Side-chain changes in an antibody Fv against an Asp23/Gls24 family protein

The target is an Asp23/Gls24 family envelope stress response protein from Mogibacterium.

Target sequence: MQVLNKSHYGAINITKQVMNKLVLDELLKYEDIVFPCSQTGKPLKKGFFSGINELLSSIEIHEAANGTYIVFYIIVKFGESINEISNAIFDSIERDFEMFSLVKPVEIKACIKGVQAEHLTRRDVEVIRTNE

Starting Fv, numbered sequentially along each chain: VH: QVQLVQSGAEVKKPGASVKVSCKGSGYTFTSDFLHWVRQAPGQRLEWIGEIIVAIRHAKYNQKFKGRVTLTVDISASTAYMELSSLRSEDTAVYYCARLPDRFVPDIWGQGTLVTVSS VL: DVVMTQSPLSLPVTPGEPASISCRSSQSLLYSLLFPNLNWYLQKPGQSPQLLIYGASNRYSGVPDRFSGSGSGTDFTLKISRVEAEDVGVYYCMQGQYRPPTFGQGTKVEIK

Predicted starting complex, target first:
Amino acid sequence: MQVLNKSHYGAINITKQVMNKLVLDELLKYEDIVFPCSQTGKPLKKGFFSGINELLSSIEIHEAANGTYIVFYIIVKFGESINEISNAIFDSIERDFEMFSLVKPVEIKACIKGVQAEHLTRRDVEVIRTNE
Amino acid sequence: QVQLVQSGAEVKKPGASVKVSCKGSGYTFTSDFLHWVRQAPGQRLEWIGEIIVAIRHAKYNQKFKGRVTLTVDISASTAYMELSSLRSEDTAVYYCARLPDRFVPDIWGQGTLVTVSS
Amino acid sequence: DVVMTQSPLSLPVTPGEPASISCRSSQSLLYSLLFPNLNWYLQKPGQSPQLLIYGASNRYSGVPDRFSGSGSGTDFTLKISRVEAEDVGVYYCMQGQYRPPTFGQGTKVEIK
Repeated sequence: MQVLNKSHYGAINITKQVMNKLVLDELLKYEDIVFPCSQTGKPLKKGFFSGINELLSSIEIHEAANGTYIVFYIIVKFGESINEISNAIFDSIERDFEMFSLVKPVEIKACIKGVQAEHLTRRDVEVIRTNE
Repeated sequence: QVQLVQSGAEVKKPGASVKVSCKGSGYTFTSDFLHWVRQAPGQRLEWIGEIIVAIRHAKYNQKFKGRVTLTVDISASTAYMELSSLRSEDTAVYYCARLPDRFVPDIWGQGTLVTVSS
Repeated sequence: DVVMTQSPLSLPVTPGEPASISCRSSQSLLYSLLFPNLNWYLQKPGQSPQLLIYGASNRYSGVPDRFSGSGSGTDFTLKISRVEAEDVGVYYCMQGQYRPPTFGQGTKVEIK
């Protein structure tokens, strides 16, 4: 099941909403070592209402002619392997897409904007998986 | 076929420790998460914790924090649960279960009875 | 912790008749996924739990179509359209939405 609304714009928006929710859910499963952030590295948190809208700003879904590109922005806990965490998240996202009968993303990019220890230290590290 | 095979039954005295193993086969061991769950006689199932196999990251039910340690040996496709400072109320059948993508446990081990008695 | 409450706790059935098991959560389970992380298991005597239904209404691979699940929010139901002898055992609902994951008390289904 992908979309219940059949309008062109409605169907597109709902599908993108599903992808955003799947990605966010995977990030939140790592909540004690992975922290969603803005494109500039500012930590995000749940708001009073659902909190989802602010957290969703850590995720970008771009649909191009050759498929879907996913970018997410995170802070990682000090002492954790950025590469291992990123690839674990990539594997989980790809499995979620398969589970929901979505086409495998062409590219998934993790943008590590910081490392959290006693204090937050800025980083600009990218880990990329490409499936072209 | 996907299987989880656990170590055999154990009898322990109060204050001792137990280490239960769970060997996975028929799937890529690092692709899934593992849960540990127990069932005391006549009681509901109780979650002990989980481990993200690929990164060896464990989370625990606060009830057991400080007494339980979850580990994996990826080369042996084997997970371990160690429970220390055993009490009589720790008598239970202990299960491991795999979670594809952390959604739902789908395949469970056969269970390991741990009996704690003086 | 999210409390899962099953009703009934004991369900004697006649083979061929329908059965229905209720599960209520202390918190709504619809969060960030398309369907709630509410799952149903059967534990046959002397066996480990077997997954029947995941996400409230999706049958797991190999599960007979006489099993169906429904519900949303806090109220969920497992139905067996025609109970067979091999369906005896204890049925559990389980939520995986919130940590720690929690199970219901169990519903013992037995042939009367």

However reasonable they seem, the structures and binding effects described here are computed, not measured.

Design 1. VL F35L+Y54I replaces aromatic rings with aliphatic side chains. In the starting Fv, the first baseline, VL F35 rests against target F100 and VL Y54 grazes target M99. The pair is predicted to weaken binding and is dropped. No reliable pose emerges, so a need for broad rings on this nonpolar patch is only an inference.

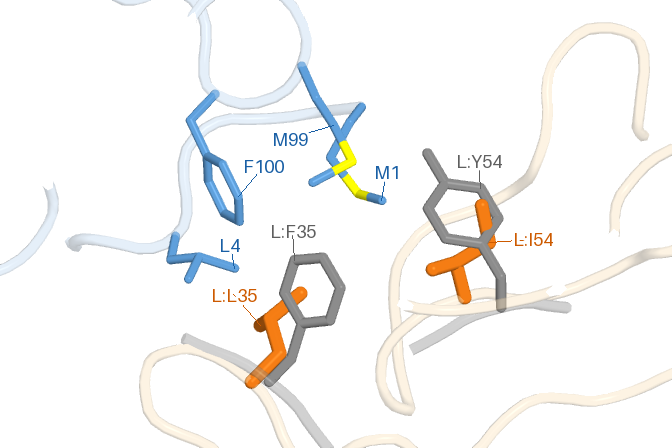
VL F35L+Y54I near target M99 and F100, with old side chains gray, new ones orange and target residues blue. Throughout, dashed lines are the polar contacts of just the one model drawn; the text counts only contacts that most of the models share.

Design 2. VH P100W+R102Q alters CDR-H3, where the proline lightly touches target R95 and the arginine lies along target K29, hydrogen bonding to its backbone. These changes are expected to hurt, and the baseline stands. The complex cannot be modelled with confidence, but the bulky tryptophan may crowd the loop.

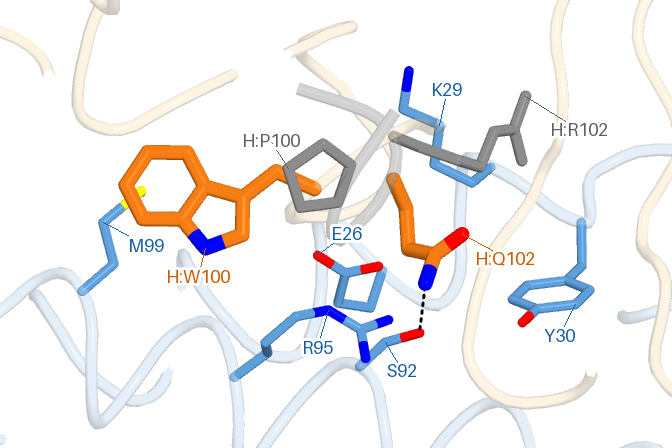
VH P100W+R102Q with target K29, Y30, R95 and M99.

Design 3. VH I55N + VL F35Y makes both sites more polar. The isoleucine sits against target Y30, E84 and I85, the phenylalanine against target F100. Predicted to impair binding, the combination is set aside. Its contacts are uncertain, though burying an amide or hydroxyl without a partner could be costly.

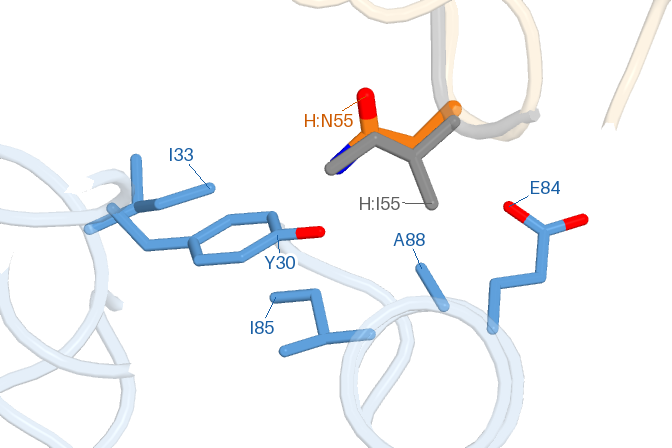
VH I55N, overlaid on the earlier pose, among target Y30, I33, E84 and I85.

Design 4. VH F33I + VL L33H changes a ring that skims target Y30 and a leucine that leans on target D25. The pair is predicted to diminish binding and is not kept. Without a dependable pose, contacts cannot explain the loss.

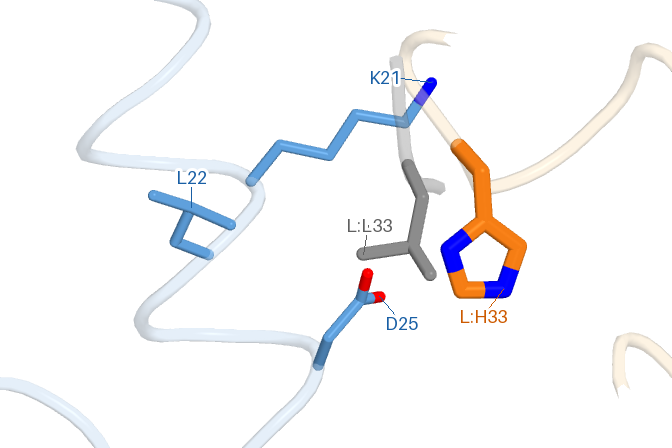
VL L33H beside target K21, L22 and D25.

Design 5. VH H57N replaces a CDR-H2 histidine that hydrogen bonds to target D32 and lies against both it and target I33. This change is predicted to weaken binding, so histidine stays. The new geometry is unresolved, but asparagine may lack the ring's reach and packing surface.

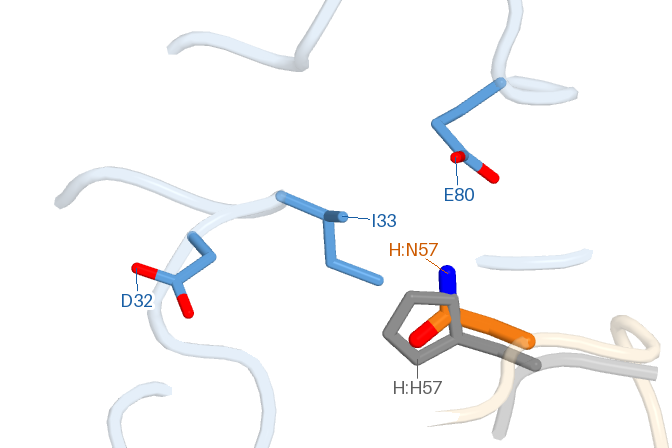
VH H57N with target D32, I33 and E80.

Design 6. VH I55E + VL F35W puts a charge where isoleucine meets target Y30, E84 and I85, and enlarges the ring on target F100. The changes are expected to hurt and are discarded. No trustworthy pose results. Glutamate could be repelled by target E84 and, like asparagine, may suit the nonpolar neighbors poorly.

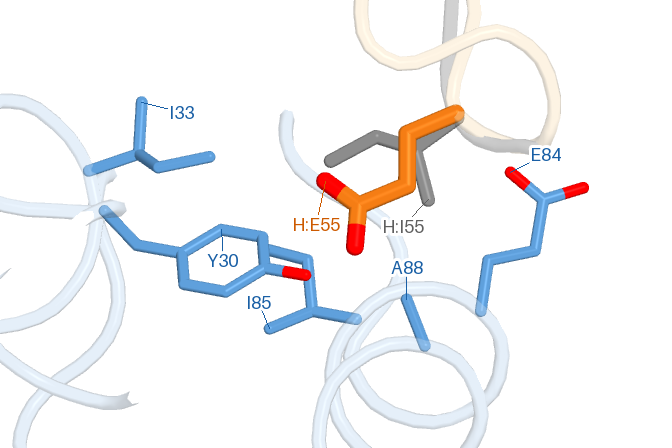
VH I55E, overlaid on the earlier pose, near target Y30, E84 and I85.

Design 7. VH D32Y+D101S removes negative charge from CDR-H1 and CDR-H3. VH D32 forms a salt bridge with target R95, while VH D101 touches target R95, bonds through its backbone to target K29 and lies close to target D96. The pair is predicted to improve binding and becomes the baseline. The tyrosine now lies against target R95, and the serine hydrogen bonds to target D96, plausibly relieving repulsion between acids. VH S31 also gains a hydrogen bond to target D91, and VL R99 a salt bridge to target E31.

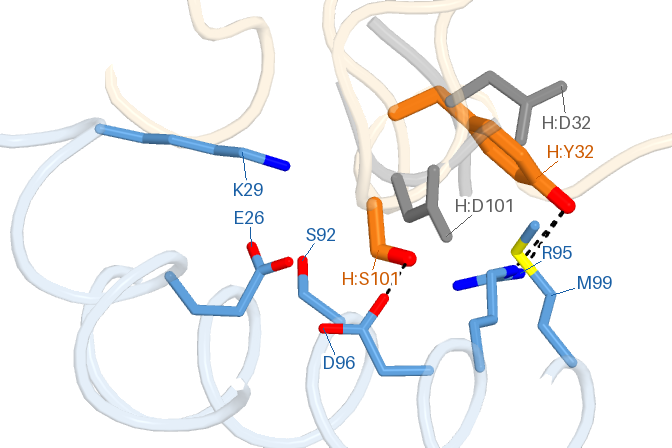
VH D32Y+D101S with target K29, R95 and D96.

Design 8. VH F103S + VL Y98E removes rings from CDR-H3 and CDR-L3, neither of which holds a steady target contact in the baseline. Together the changes are predicted to boost binding, and both carry forward. The serine just brushes target K29, the glutamate finds no lasting partner, and VL L34 leaves target F100. These contacts do not explain the gain.

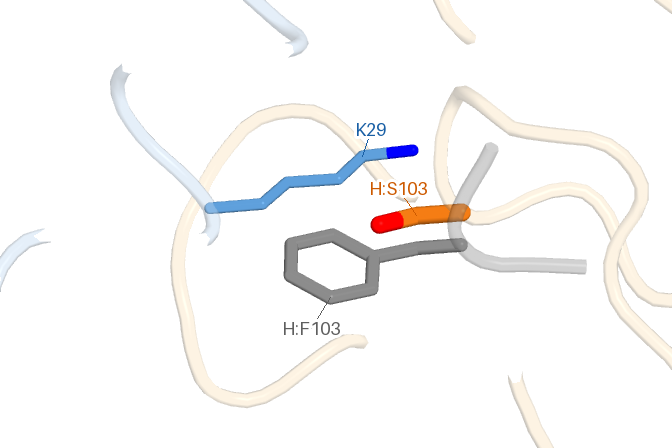
VH F103S beside target K29.

Design 9. VH P100G removes a proline that now rests on target M99. The change is predicted to strengthen binding greatly and joins the baseline. Glycine makes no steady contact, but the pose shifts: VH K59 bonds to the backbone of target E31, VH S101 meets target M99 and VL L34 reaches target L22, while VH I55 leaves target Y30. A smaller, more flexible residue probably lets the loops settle differently.

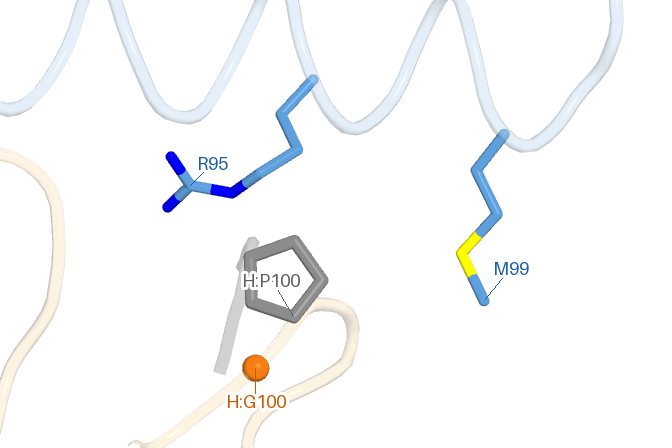
VH P100G with target R95 and M99.

Design 10. VH T30I+F33V changes CDR-H1, where the threonine grazes target A88 and the phenylalanine now covers target K29 and Y30. The pair is predicted to impair binding severely and is rejected. Isoleucine holds no contact, valine scarcely reaches target K29, and VH I55 and K59 lose contacts with target I33 and E31, respectively. Lost ring packing is a likely cause, though it is not isolated.

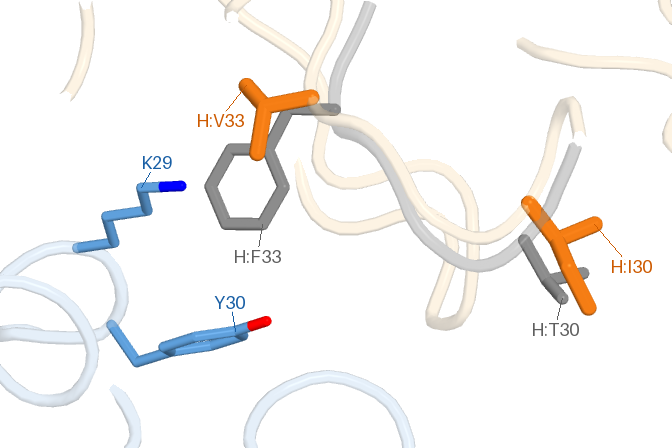
VH T30I+F33V with target K29 and Y30.

Design 11. VH A54I enlarges a CDR-H2 residue in glancing contact with target E84 and A88. It is expected to hurt, and alanine remains. The isoleucine presses on target E84, perhaps screening the carboxylate from water without offering it a polar partner.

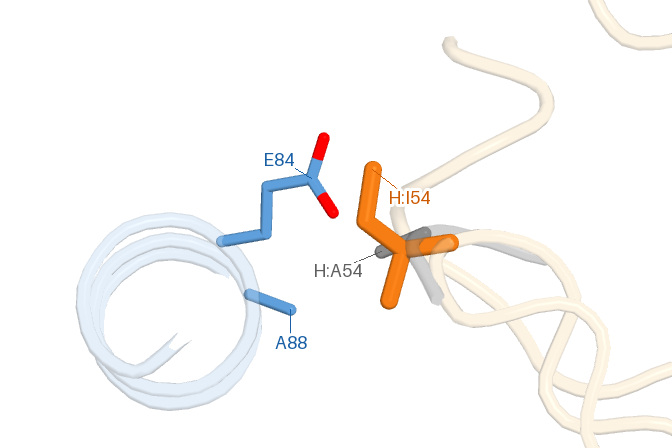
VH A54I beside target E84 and A88.

Design 12. VH Y32L+K59R replaces the tyrosine on target R95 and a lysine that bonds to the backbone of target E31 and pairs with target D32. The combination is predicted to diminish binding, leaving the baseline in place. Leucine still touches target R95, and arginine keeps the salt bridge but moves its hydrogen bond to the backbone of target K29. The cost may lie nearby, as VH S31 and S101 lose their bonds to target D91 and D96.

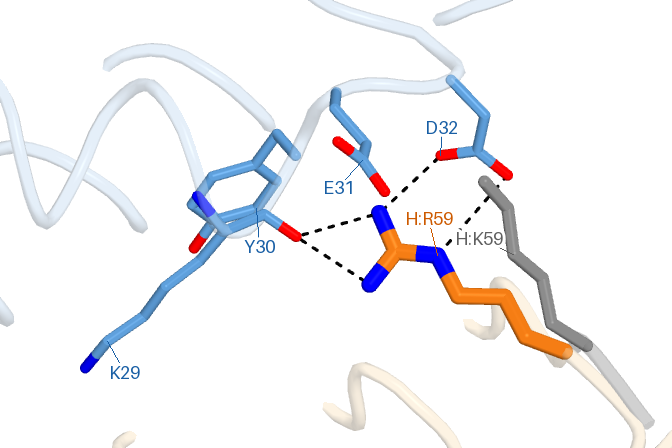
VH K59R with target K29, E31 and D32.

Design 13. VH Y32D restores the starting aspartate in place of the ring lying on target R95. The reversal is predicted to weaken binding sharply, so tyrosine is retained. The salt bridge to target R95 returns, but VH S31 loses target D91 and VH K59 its bond to target E31. Aromatic packing on the arginine appears to support the surrounding hydrogen bonds better than a charge pair does.

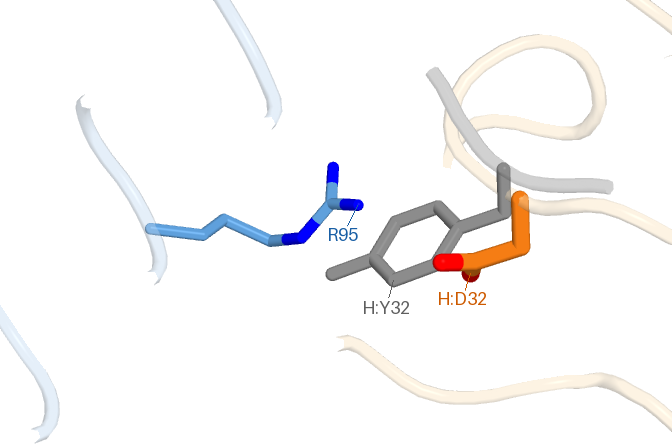
VH Y32D beside target R95.

Design 14. VH R102F replaces an arginine that now forms salt bridges with target D25 and D96 and lies against target M99 and F100. The change is expected to help and enters the baseline. The ring nestles among target L22, D96, M99 and F100, while VH S101 loses touch with target M99. This largely nonpolar site seems to repay a buried ring more than the forfeited salt bridges.

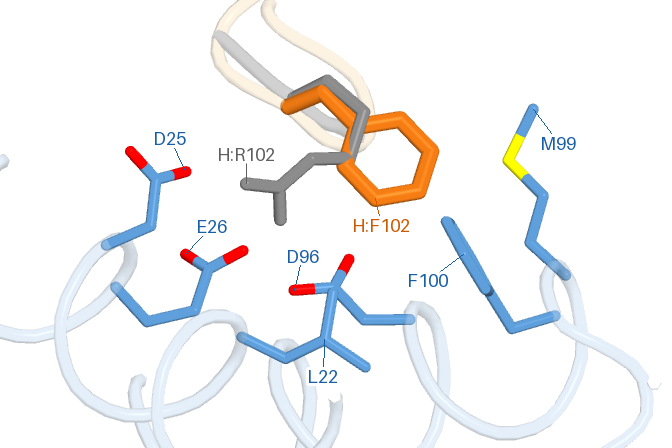
VH R102F among target L22, D25, D96, M99 and F100.

Design 15. VH S101R + VL Y54W enlarges the serine bonded to target D96 and the framework tyrosine on target M99. Predicted to diminish binding greatly, the pair is dropped. Arginine pairs with target E98, bonds to the backbone of target R95 and touches target M99, where tryptophan also sits. These contacts may not offset the added bulk and the lost bond to target D96.

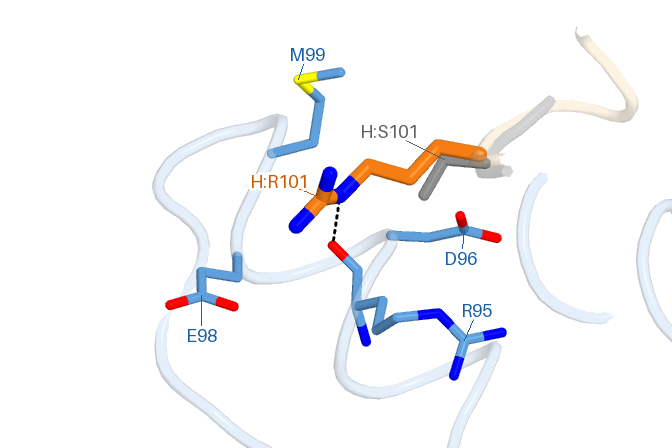
VH S101R with target R95, D96, E98 and M99.

Design 16. VL Y31M+L33Y alters CDR-L1. The tyrosine hydrogen bonds to target D25, and the leucine touches target L24 and D25 while its backbone bonds to target K21. Predicted binding is essentially unchanged, and the baseline is kept. Methionine has no steady partner, and the new tyrosine rests on target D25. A new bond from VL R99 to the backbone of target K29 may compensate.

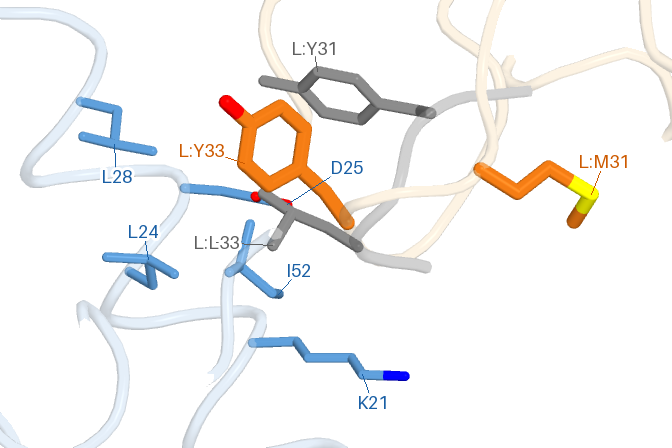
VL Y31M+L33Y with target K21, L24 and D25.

Design 17. VH T30Y + VL F35I changes the threonine skimming target A88 and the ring against target F100. The pair is predicted to impair binding and is not adopted. Tyrosine only brushes target D91, and isoleucine holds no contact, suggesting that ring packing is lost with little in return.

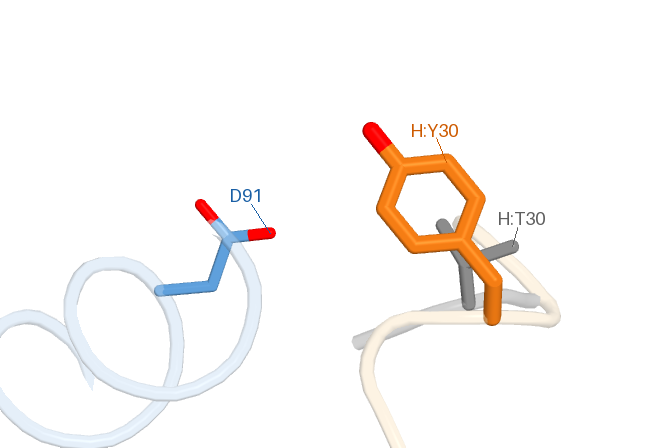
VH T30Y near target D91.

The best design overall is design 14, carrying VH D32Y+P100G+D101S+R102F+F103S and VL Y98E. It is predicted to bind far better than the starting Fv, with a confidently modelled interface.

Final sequence: VH: QVQLVQSGAEVKKPGASVKVSCKGSGYTFTSYFLHWVRQAPGQRLEWIGEIIVAIRHAKYNQKFKGRVTLTVDISASTAYMELSSLRSEDTAVYYCARLGSFSVPDIWGQGTLVTVSS VL: DVVMTQSPLSLPVTPGEPASISCRSSQSLLYSLLFPNLNWYLQKPGQSPQLLIYGASNRYSGVPDRFSGSGSGTDFTLKISRVEAEDVGVYYCMQGQERPPTFGQGTKVEIK

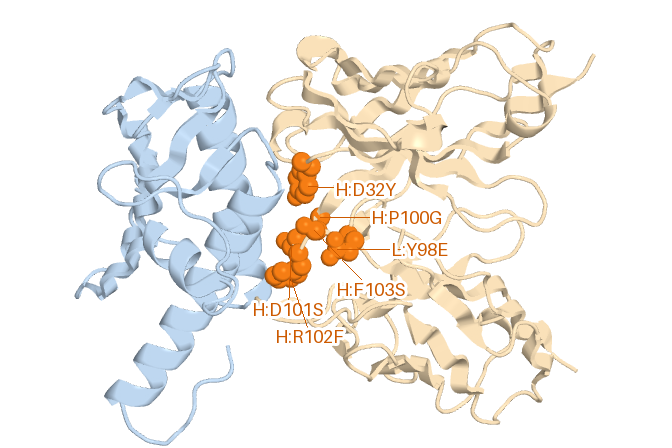
The final complex, with the target pale blue, the binder pale orange and side chains that differ from the start as orange spheres.

Against this target, the predictions favor nonpolar cover for the helical patch of target L22, M99 and F100, supplied by VH F102 and VL L34, F35 and Y54. They also favor tyrosine at VH 32 against target R95 and glycine at VH 100. Changes at VH 32, 100 and 102 are each tested alone, which makes those preferences the clearest.

Paired changes suggest a small hydrogen bond donor at VH 101 for target D96, a ring at VH 33 over target K29 and Y30, and a hydrophobe at VH 55 against target I33 and I85. Along the target's acidic loop, the model places VH H57 on I33, VH K59 with D32 and VL R99 with E31.

The predictions disfavor aspartate at VH 32, a large hydrophobe at VH 54 and asparagine at VH 57. Less directly, they argue against bulk at VH 100 or 101, polarity at VH 55 and replacing VL F35. They also discourage trading a well-seated ring for a salt bridge.